The target is an FCP1 homology domain-containing protein from Pseudomonas.

Target sequence: MIIFLDIDGVLHPLFPRRDRPPSESEPLAYLPRFSAVLRDFPSTKVVISSTWRVRRTLDELRSLFPQDLQSQIIGATPSFPDSRRPGGREAEAMSWLDSHPEHKSWIALDDCAVCWFSMSKLIFCNDGFRSEEDAQLRCALSYELLDS

Starting minibinder: NLSFLKKFHEKMTEAVKKEKSPSQKKQLIAIAEFMLGYLEILEKEEDDFDEDELKFLKEEQDFFKNILEKLRKQ

In silico complex, binder last:
Amino acid sequence: MIIFLDIDGVLHPLFPRRDRPPSESEPLAYLPRFSAVLRDFPSTKVVISSTWRVRRTLDELRSLFPQDLQSQIIGATPSFPDSRRPGGREAEAMSWLDSHPEHKSWIALDDCAVCWFSMSKLIFCNDGFRSEEDAQLRCALSYELLDS
Amino acid sequence: NLSFLKKFHEKMTEAVKKEKSPSQKKQLIAIAEFMLGYLEILEKEEDDFDEDELKFLKEEQDFFKNILEKLRKQ
């Protein structure tokens, strides 16, 4: 299973929020929660779909994650000129899958719902990977494990 | 969404039937424990389910309880 992972609005809110504890507005504040999921699902792989990939190498993107999880971060999607248009991030993700045919099943973790046409494969993040997003991701990954 | 839960039920039934190892059994127990907690939260927090949908959620909770009982006795 591939997770196409956004960062801004997923691993932290887009902007500091007064309706949440100040600690949740820190950079990568939700990374520990996401990391716990990856530890429980070690066969799951991550491909970065965030604008953070535009100016960073894969090794730099991996370094954002705890060392024990870095081998689960296997790539980044290609950067197309208008990725924020309708379906734009899905187009980038499908291009990555076309060049990696050993990977067939995928989900997306993103706060940009319009960027994806395949709504059944999108876990929409409401400005952060919190308990509701965590439960949805774990449910989807558990379902995929039942196929193996 | 309830159609997904029906598919999950079918896959869980087949996975339990095919279980061959202590490692697979441990994984199925963890999945069933997670699903039971998820269904309990879903039943409590949602206001939009009708009577038939709530009955289905309770039946699914019983299904995973029975799965856990079976797997834990082995």

Every structure and binding outcome here is computed, and none has been measured.

What does Lys11Asp/Tyr38Leu do to the binder? These positions lie in its first and second helices. The starting design, our baseline, has no reliable placement on the target, so neither residue has known partners.

Prediction: The candidate is expected to be a weaker binder. Its placement is also uncertain, and the two edits cannot be judged separately.

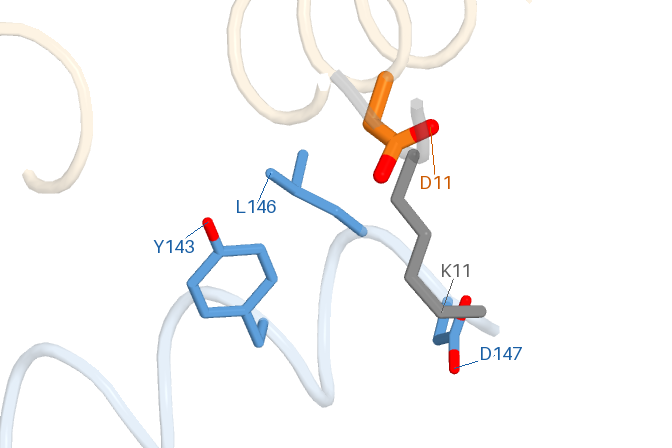
Lys11Asp near target Tyr143, Leu146 and Asp147, with the old side chain gray, the new one orange and target residues blue. The close-ups each come from a single predicted structure, whose polar contacts are dashed; a bond that most other predictions lack is treated as absent in the text.

How about Phe8Val, in the first helix? Phe8 has no dependable contacts to go by.

Prediction: It is predicted to bind worse. Valine is smaller and less suited to helices, but no trustworthy interface emerges to explain the result.

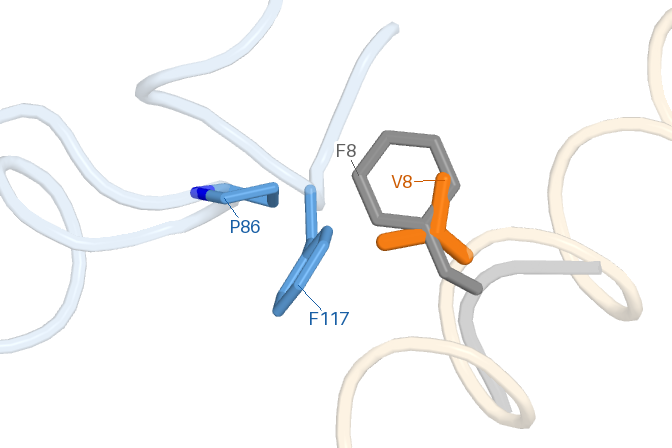
Phe8Val near target Pro86 and Phe117, with the old binder laid onto the new pose.

What if the same ring gives way to a positive charge, with Phe8Arg?

Prediction: Predicted binding is reduced, and the pose stays unresolved. Both replacements remove an aromatic ring, which may matter here.

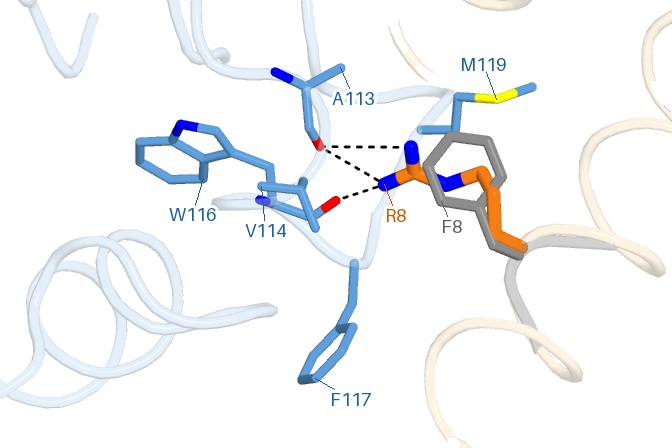
Phe8Arg near target Val114, Trp116 and Phe117, with the old binder laid onto the new pose.

How does Phe4Val/Ile31His fare? It changes a hydrophobic residue in each of the first two helices, neither with established partners.

Prediction: This is a poorer predicted binder. It too lacks a settled position, and neither edit can be singled out.

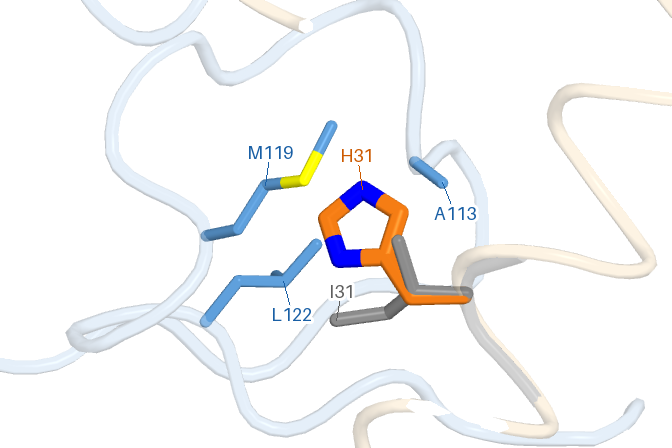
Ile31His near target Ala113, Met119 and Leu122, with the old binder laid onto the new pose.

What happens with Phe34Asn? Phe34 sits in the second helix, its contacts likewise unknown.

Prediction: The candidate is predicted to bind better and becomes the baseline. The binder now has a credible pose, with Asn34 resting against target Arg138 and hydrogen bonding to Ser142. A small amide probably suits these polar neighbours better than a bulky ring does.

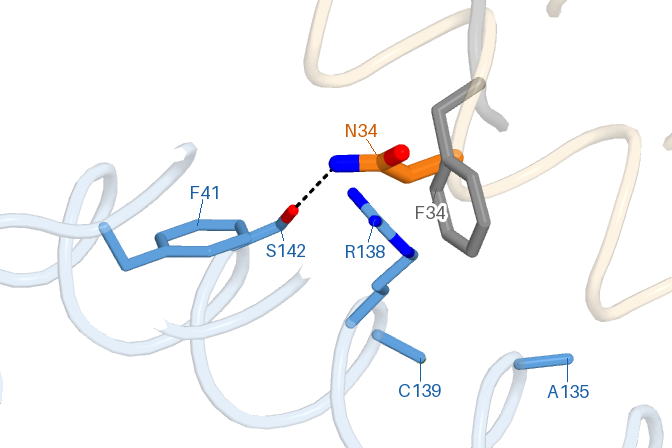
Phe34Asn among target residues including Arg138, Cys139 and Ser142.

What about Tyr38Phe, one turn along? Tyr38 lies against Ala135, Gln136 and Cys139 on a target helix.

Prediction: Predicted binding is improved, and the edit is kept. Phe38 retains Gln136 and Cys139 but leaves Ala135. The tyrosine hydroxyl had no evident hydrogen bond to the target, so removing it may avoid burying an unpaired polar group.

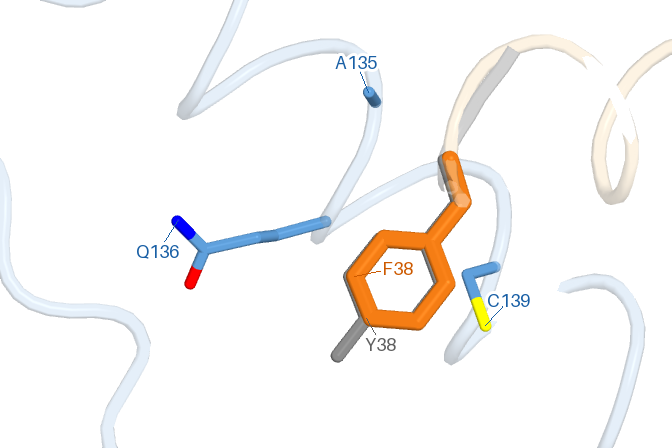
Tyr38Phe beside target Ala135, Gln136 and Cys139.

What comes of Lys11Arg? Lys11 runs along target Tyr143, Leu146 and Asp147, forming a salt bridge with the aspartate.

Prediction: Predicted binding is essentially unchanged, so lysine stays. Arg11 preserves those contacts and adds hydrogen bonds to the backbone and side chain of Tyr143. Extra bonds need not bring a net gain, and a long, positive side chain of either kind seems to serve.

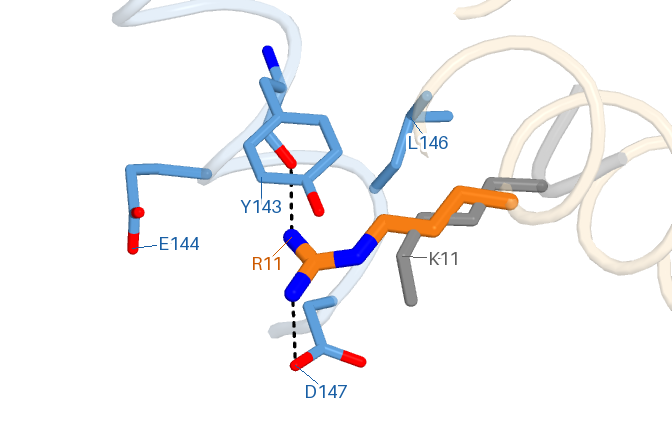
Lys11Arg beside target Tyr143, Glu144, Leu146 and Asp147.

How does the binder respond to Met12Lys? Met12, in the first helix, leans on target Leu146.

Prediction: The candidate is expected to be a much weaker binder, and its pose becomes unreliable. A charged tip is probably a poor match for leucine's hydrocarbon surface.

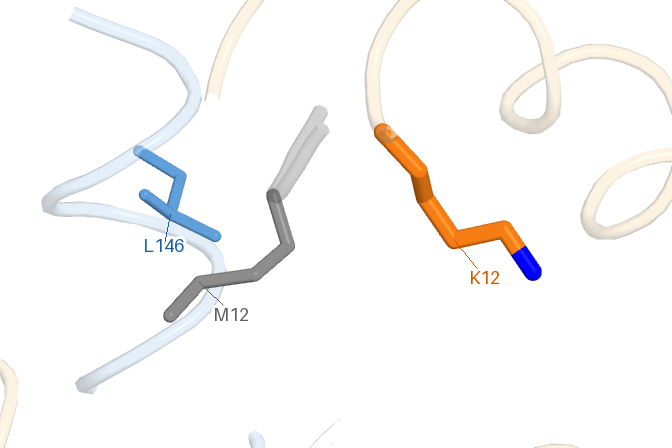
Met12Lys near target Leu146, with the variant laid onto the earlier design's pose.

And Ala15Leu? Ala15, a turn further on, only grazes the same target leucine.

Prediction: It is predicted to bind far worse, with no dependable placement. There may be too little room for leucine, though the contacts do not establish that.

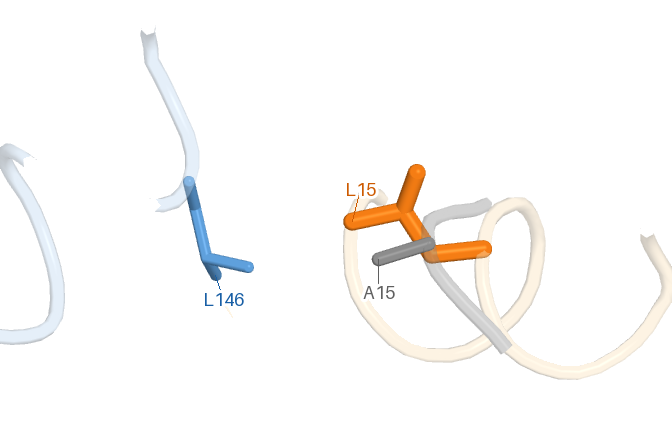
Ala15Leu near target Leu146.

What is the effect of Phe4Leu/Ala15Pro? In the baseline, Phe4 covers target Cys139 and Tyr143, while Ala15 brushes Leu146.

Prediction: Predicted binding is sharply reduced, and the pose is again in doubt. Leucine gives up an aromatic face and proline tends to break helices, so either edit could be responsible.

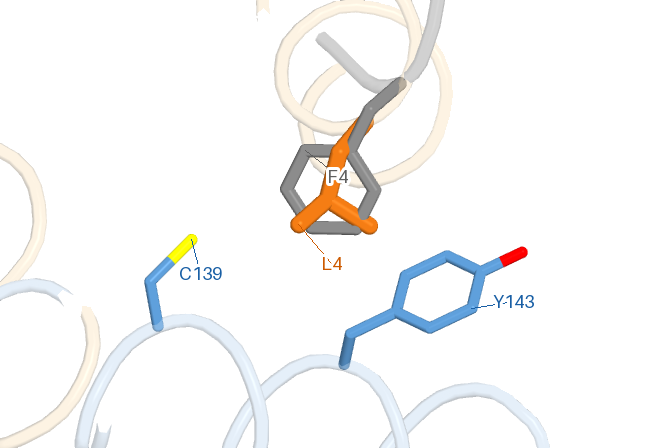
Phe4Leu near target Cys139 and Tyr143.

Where does Ile31Tyr lead? Ile31, in the second helix, nestles against target Ser142 and Leu146.

Prediction: This is a far poorer predicted binder, no longer placed with any certainty. The site plausibly needs a compact, nonpolar side chain, and tyrosine is both bigger and more polar.

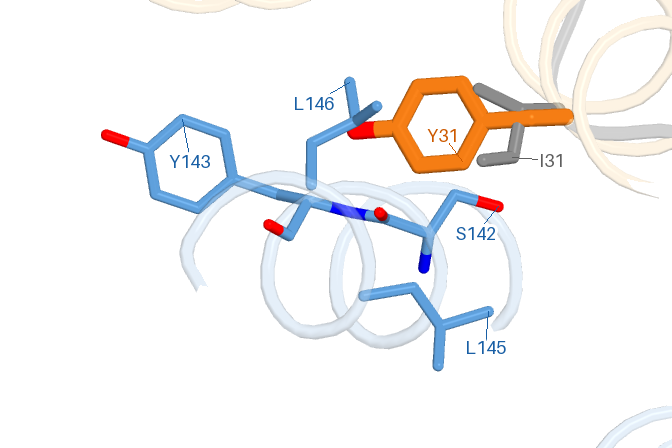
Ile31Tyr near target Ser142, Tyr143, Leu145 and Leu146, with the variant laid onto the earlier design's pose.

What does Ile41Val change? Ile41, late in the second helix, touches target Glu132.

Prediction: The candidate is expected to be a stronger binder and takes over as the baseline. Val41 meets the same glutamate, so the contacts offer no clear explanation. Slightly less bulk may simply fit better.

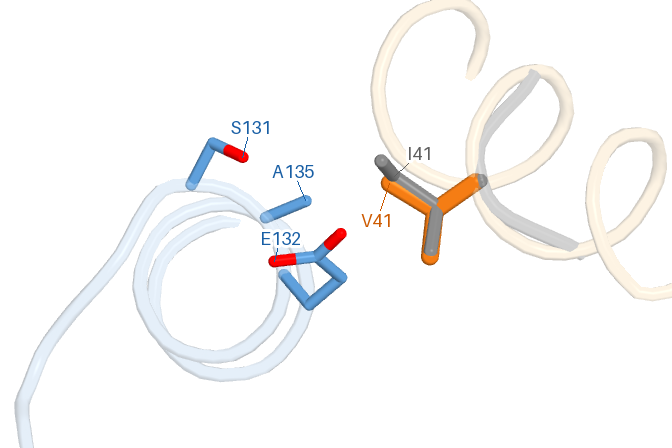
Ile41Val beside target Ser131, Glu132 and Ala135.

How does Ser21Thr/Phe38Tyr compare? Ser21 is in a binder loop with no lasting target contact, and Phe38 sits against target Gln136 and Cys139.

Prediction: It is predicted to bind worse. Thr21 makes no lasting contact either, Tyr38 keeps the ring's partners, and binder Val41 picks up target Ala135. The earlier comparison at position 38 makes the restored hydroxyl the likelier cause, although Thr21 is not tested alone.

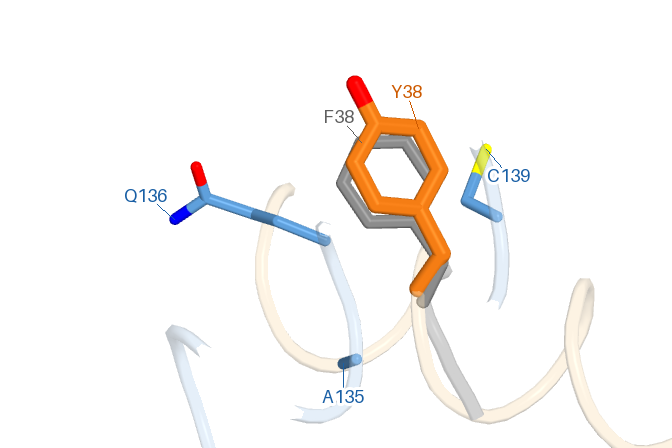
Phe38Tyr beside target Ala135, Gln136 and Cys139.

What happens with Phe4Met? The Phe4 ring spans target Cys139 and Tyr143.

Prediction: Predicted binding is reduced. Met4 reaches Cys139 but not Tyr143. Elsewhere in the binder, Lys11 loses its close packing with target Asp147, while Val41 gains Ala135. A flexible chain apparently cannot replace a flat ring against the tyrosine.

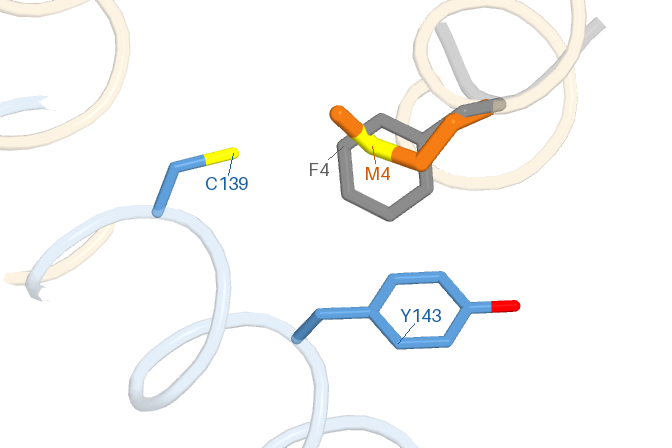
Phe4Met beside target Cys139 and Tyr143.

And if that ring over Cys139 and Tyr143 is instead changed by Phe4Ser?

Prediction: The candidate is a much poorer predicted binder. Ser4 scarcely reaches Tyr143, and binder Phe8 also loses target Cys139. The steeper drop than with methionine suggests that hydrophobic bulk matters here, and that Phe4 helps seat its neighbour.

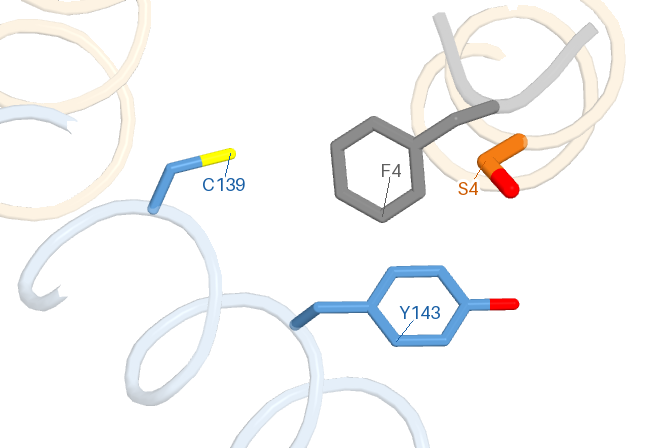
Phe4Ser near target Cys139 and Tyr143.

What about Met12Phe? The methionine's partner on the target is Leu146.

Prediction: It is predicted to bind better, and the edit joins the baseline. Phe12 meets the same leucine, probably with a broader, more rigid nonpolar face. That reading also fits lysine's poor showing here.

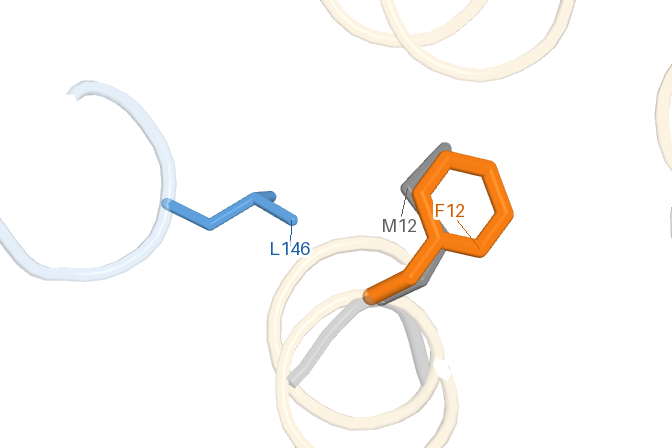
Met12Phe beside target Leu146.

How does Gly37Ala/Glu45His turn out? Gly37, in the second helix, just skims target Ala135, and Glu45, in the following loop, has no persistent target contact.

Prediction: Predicted binding is improved, and both edits carry forward. Ala37 still only skims Ala135, while His45 rests against target Glu132 and hydrogen bonds to it. Histidine replaces a like charge near that glutamate, and alanine may steady the helix, but their shares cannot be separated.

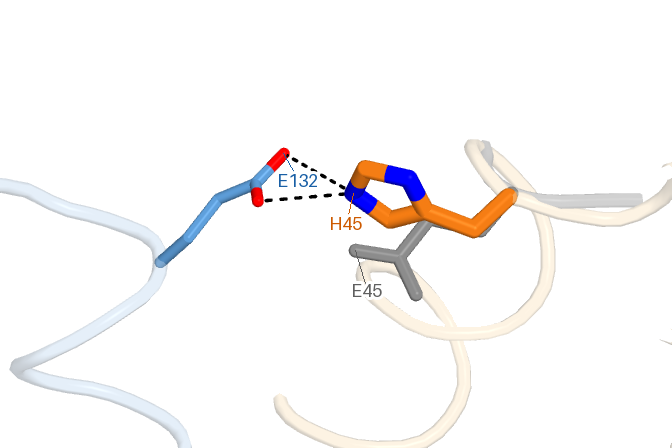
Glu45His beside target Glu132.

What does Ser3Asp do? Ser3, near the start of the first helix, makes no sustained contact with the target.

Prediction: Predicted binding stays about level, and serine remains. Asp3 does not engage the target either, which probably explains the indifference.

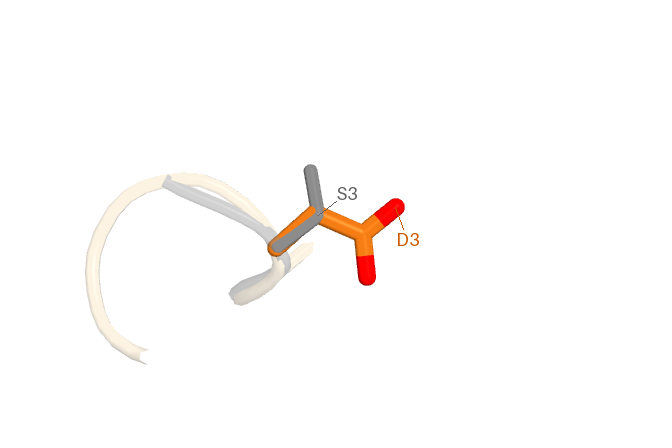
Ser3Asp, with no target residue close enough to be drawn.

The best design overall combines Met12Phe/Phe34Asn/Gly37Ala/Tyr38Phe/Ile41Val/Glu45His. It is predicted to bind far better than the start, with a confidently modelled interface.

Final sequence: NLSFLKKFHEKFTEAVKKEKSPSQKKQLIAIAENMLAFLEVLEKHEDDFDEDELKFLKEEQDFFKNILEKLRKQ

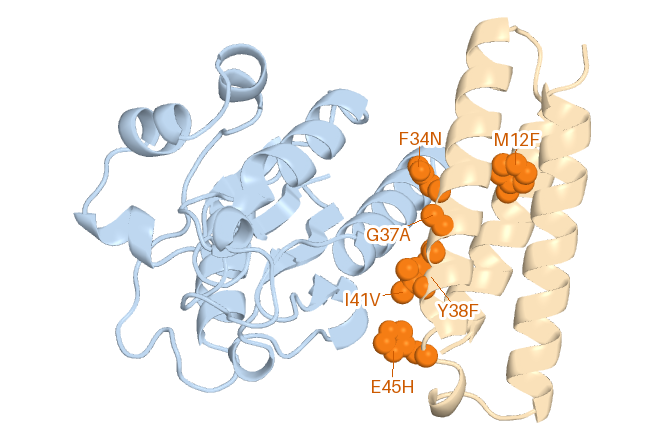
The final complex, with the target pale blue, the binder pale orange and side chains that differ from the start as orange spheres.

For this target, the predictions favor two binder helices laid along the helical stretch from Glu132 to Asp147, with a nonpolar core over Cys139, Tyr143 and Leu146. On the binder's first helix, that means phenylalanine at 4 against target Cys139 and Tyr143, at 12 against Leu146, and at 8 across all three and Ser142. Binder Lys7 also lies against target Tyr143, and position 11 suits lysine or arginine opposite Asp147.

On the second helix, they favor compact Ile31 against target Ser142 and Leu146, polar Asn34 hydrogen bonding to Ser142, and a ring without a hydroxyl at 38, which joins binder Met35 at target Cys139. Facing target Glu132, valine is preferred to isoleucine at 41, and His45 supplies a hydrogen bond, though its benefit is seen only together with Ala37.

The predictions argue against removing the rings at binder positions 4 and 8, putting lysine at 12, replacing Ala15 with leucine or probably proline, and placing bulky aromatics at 31 or 34.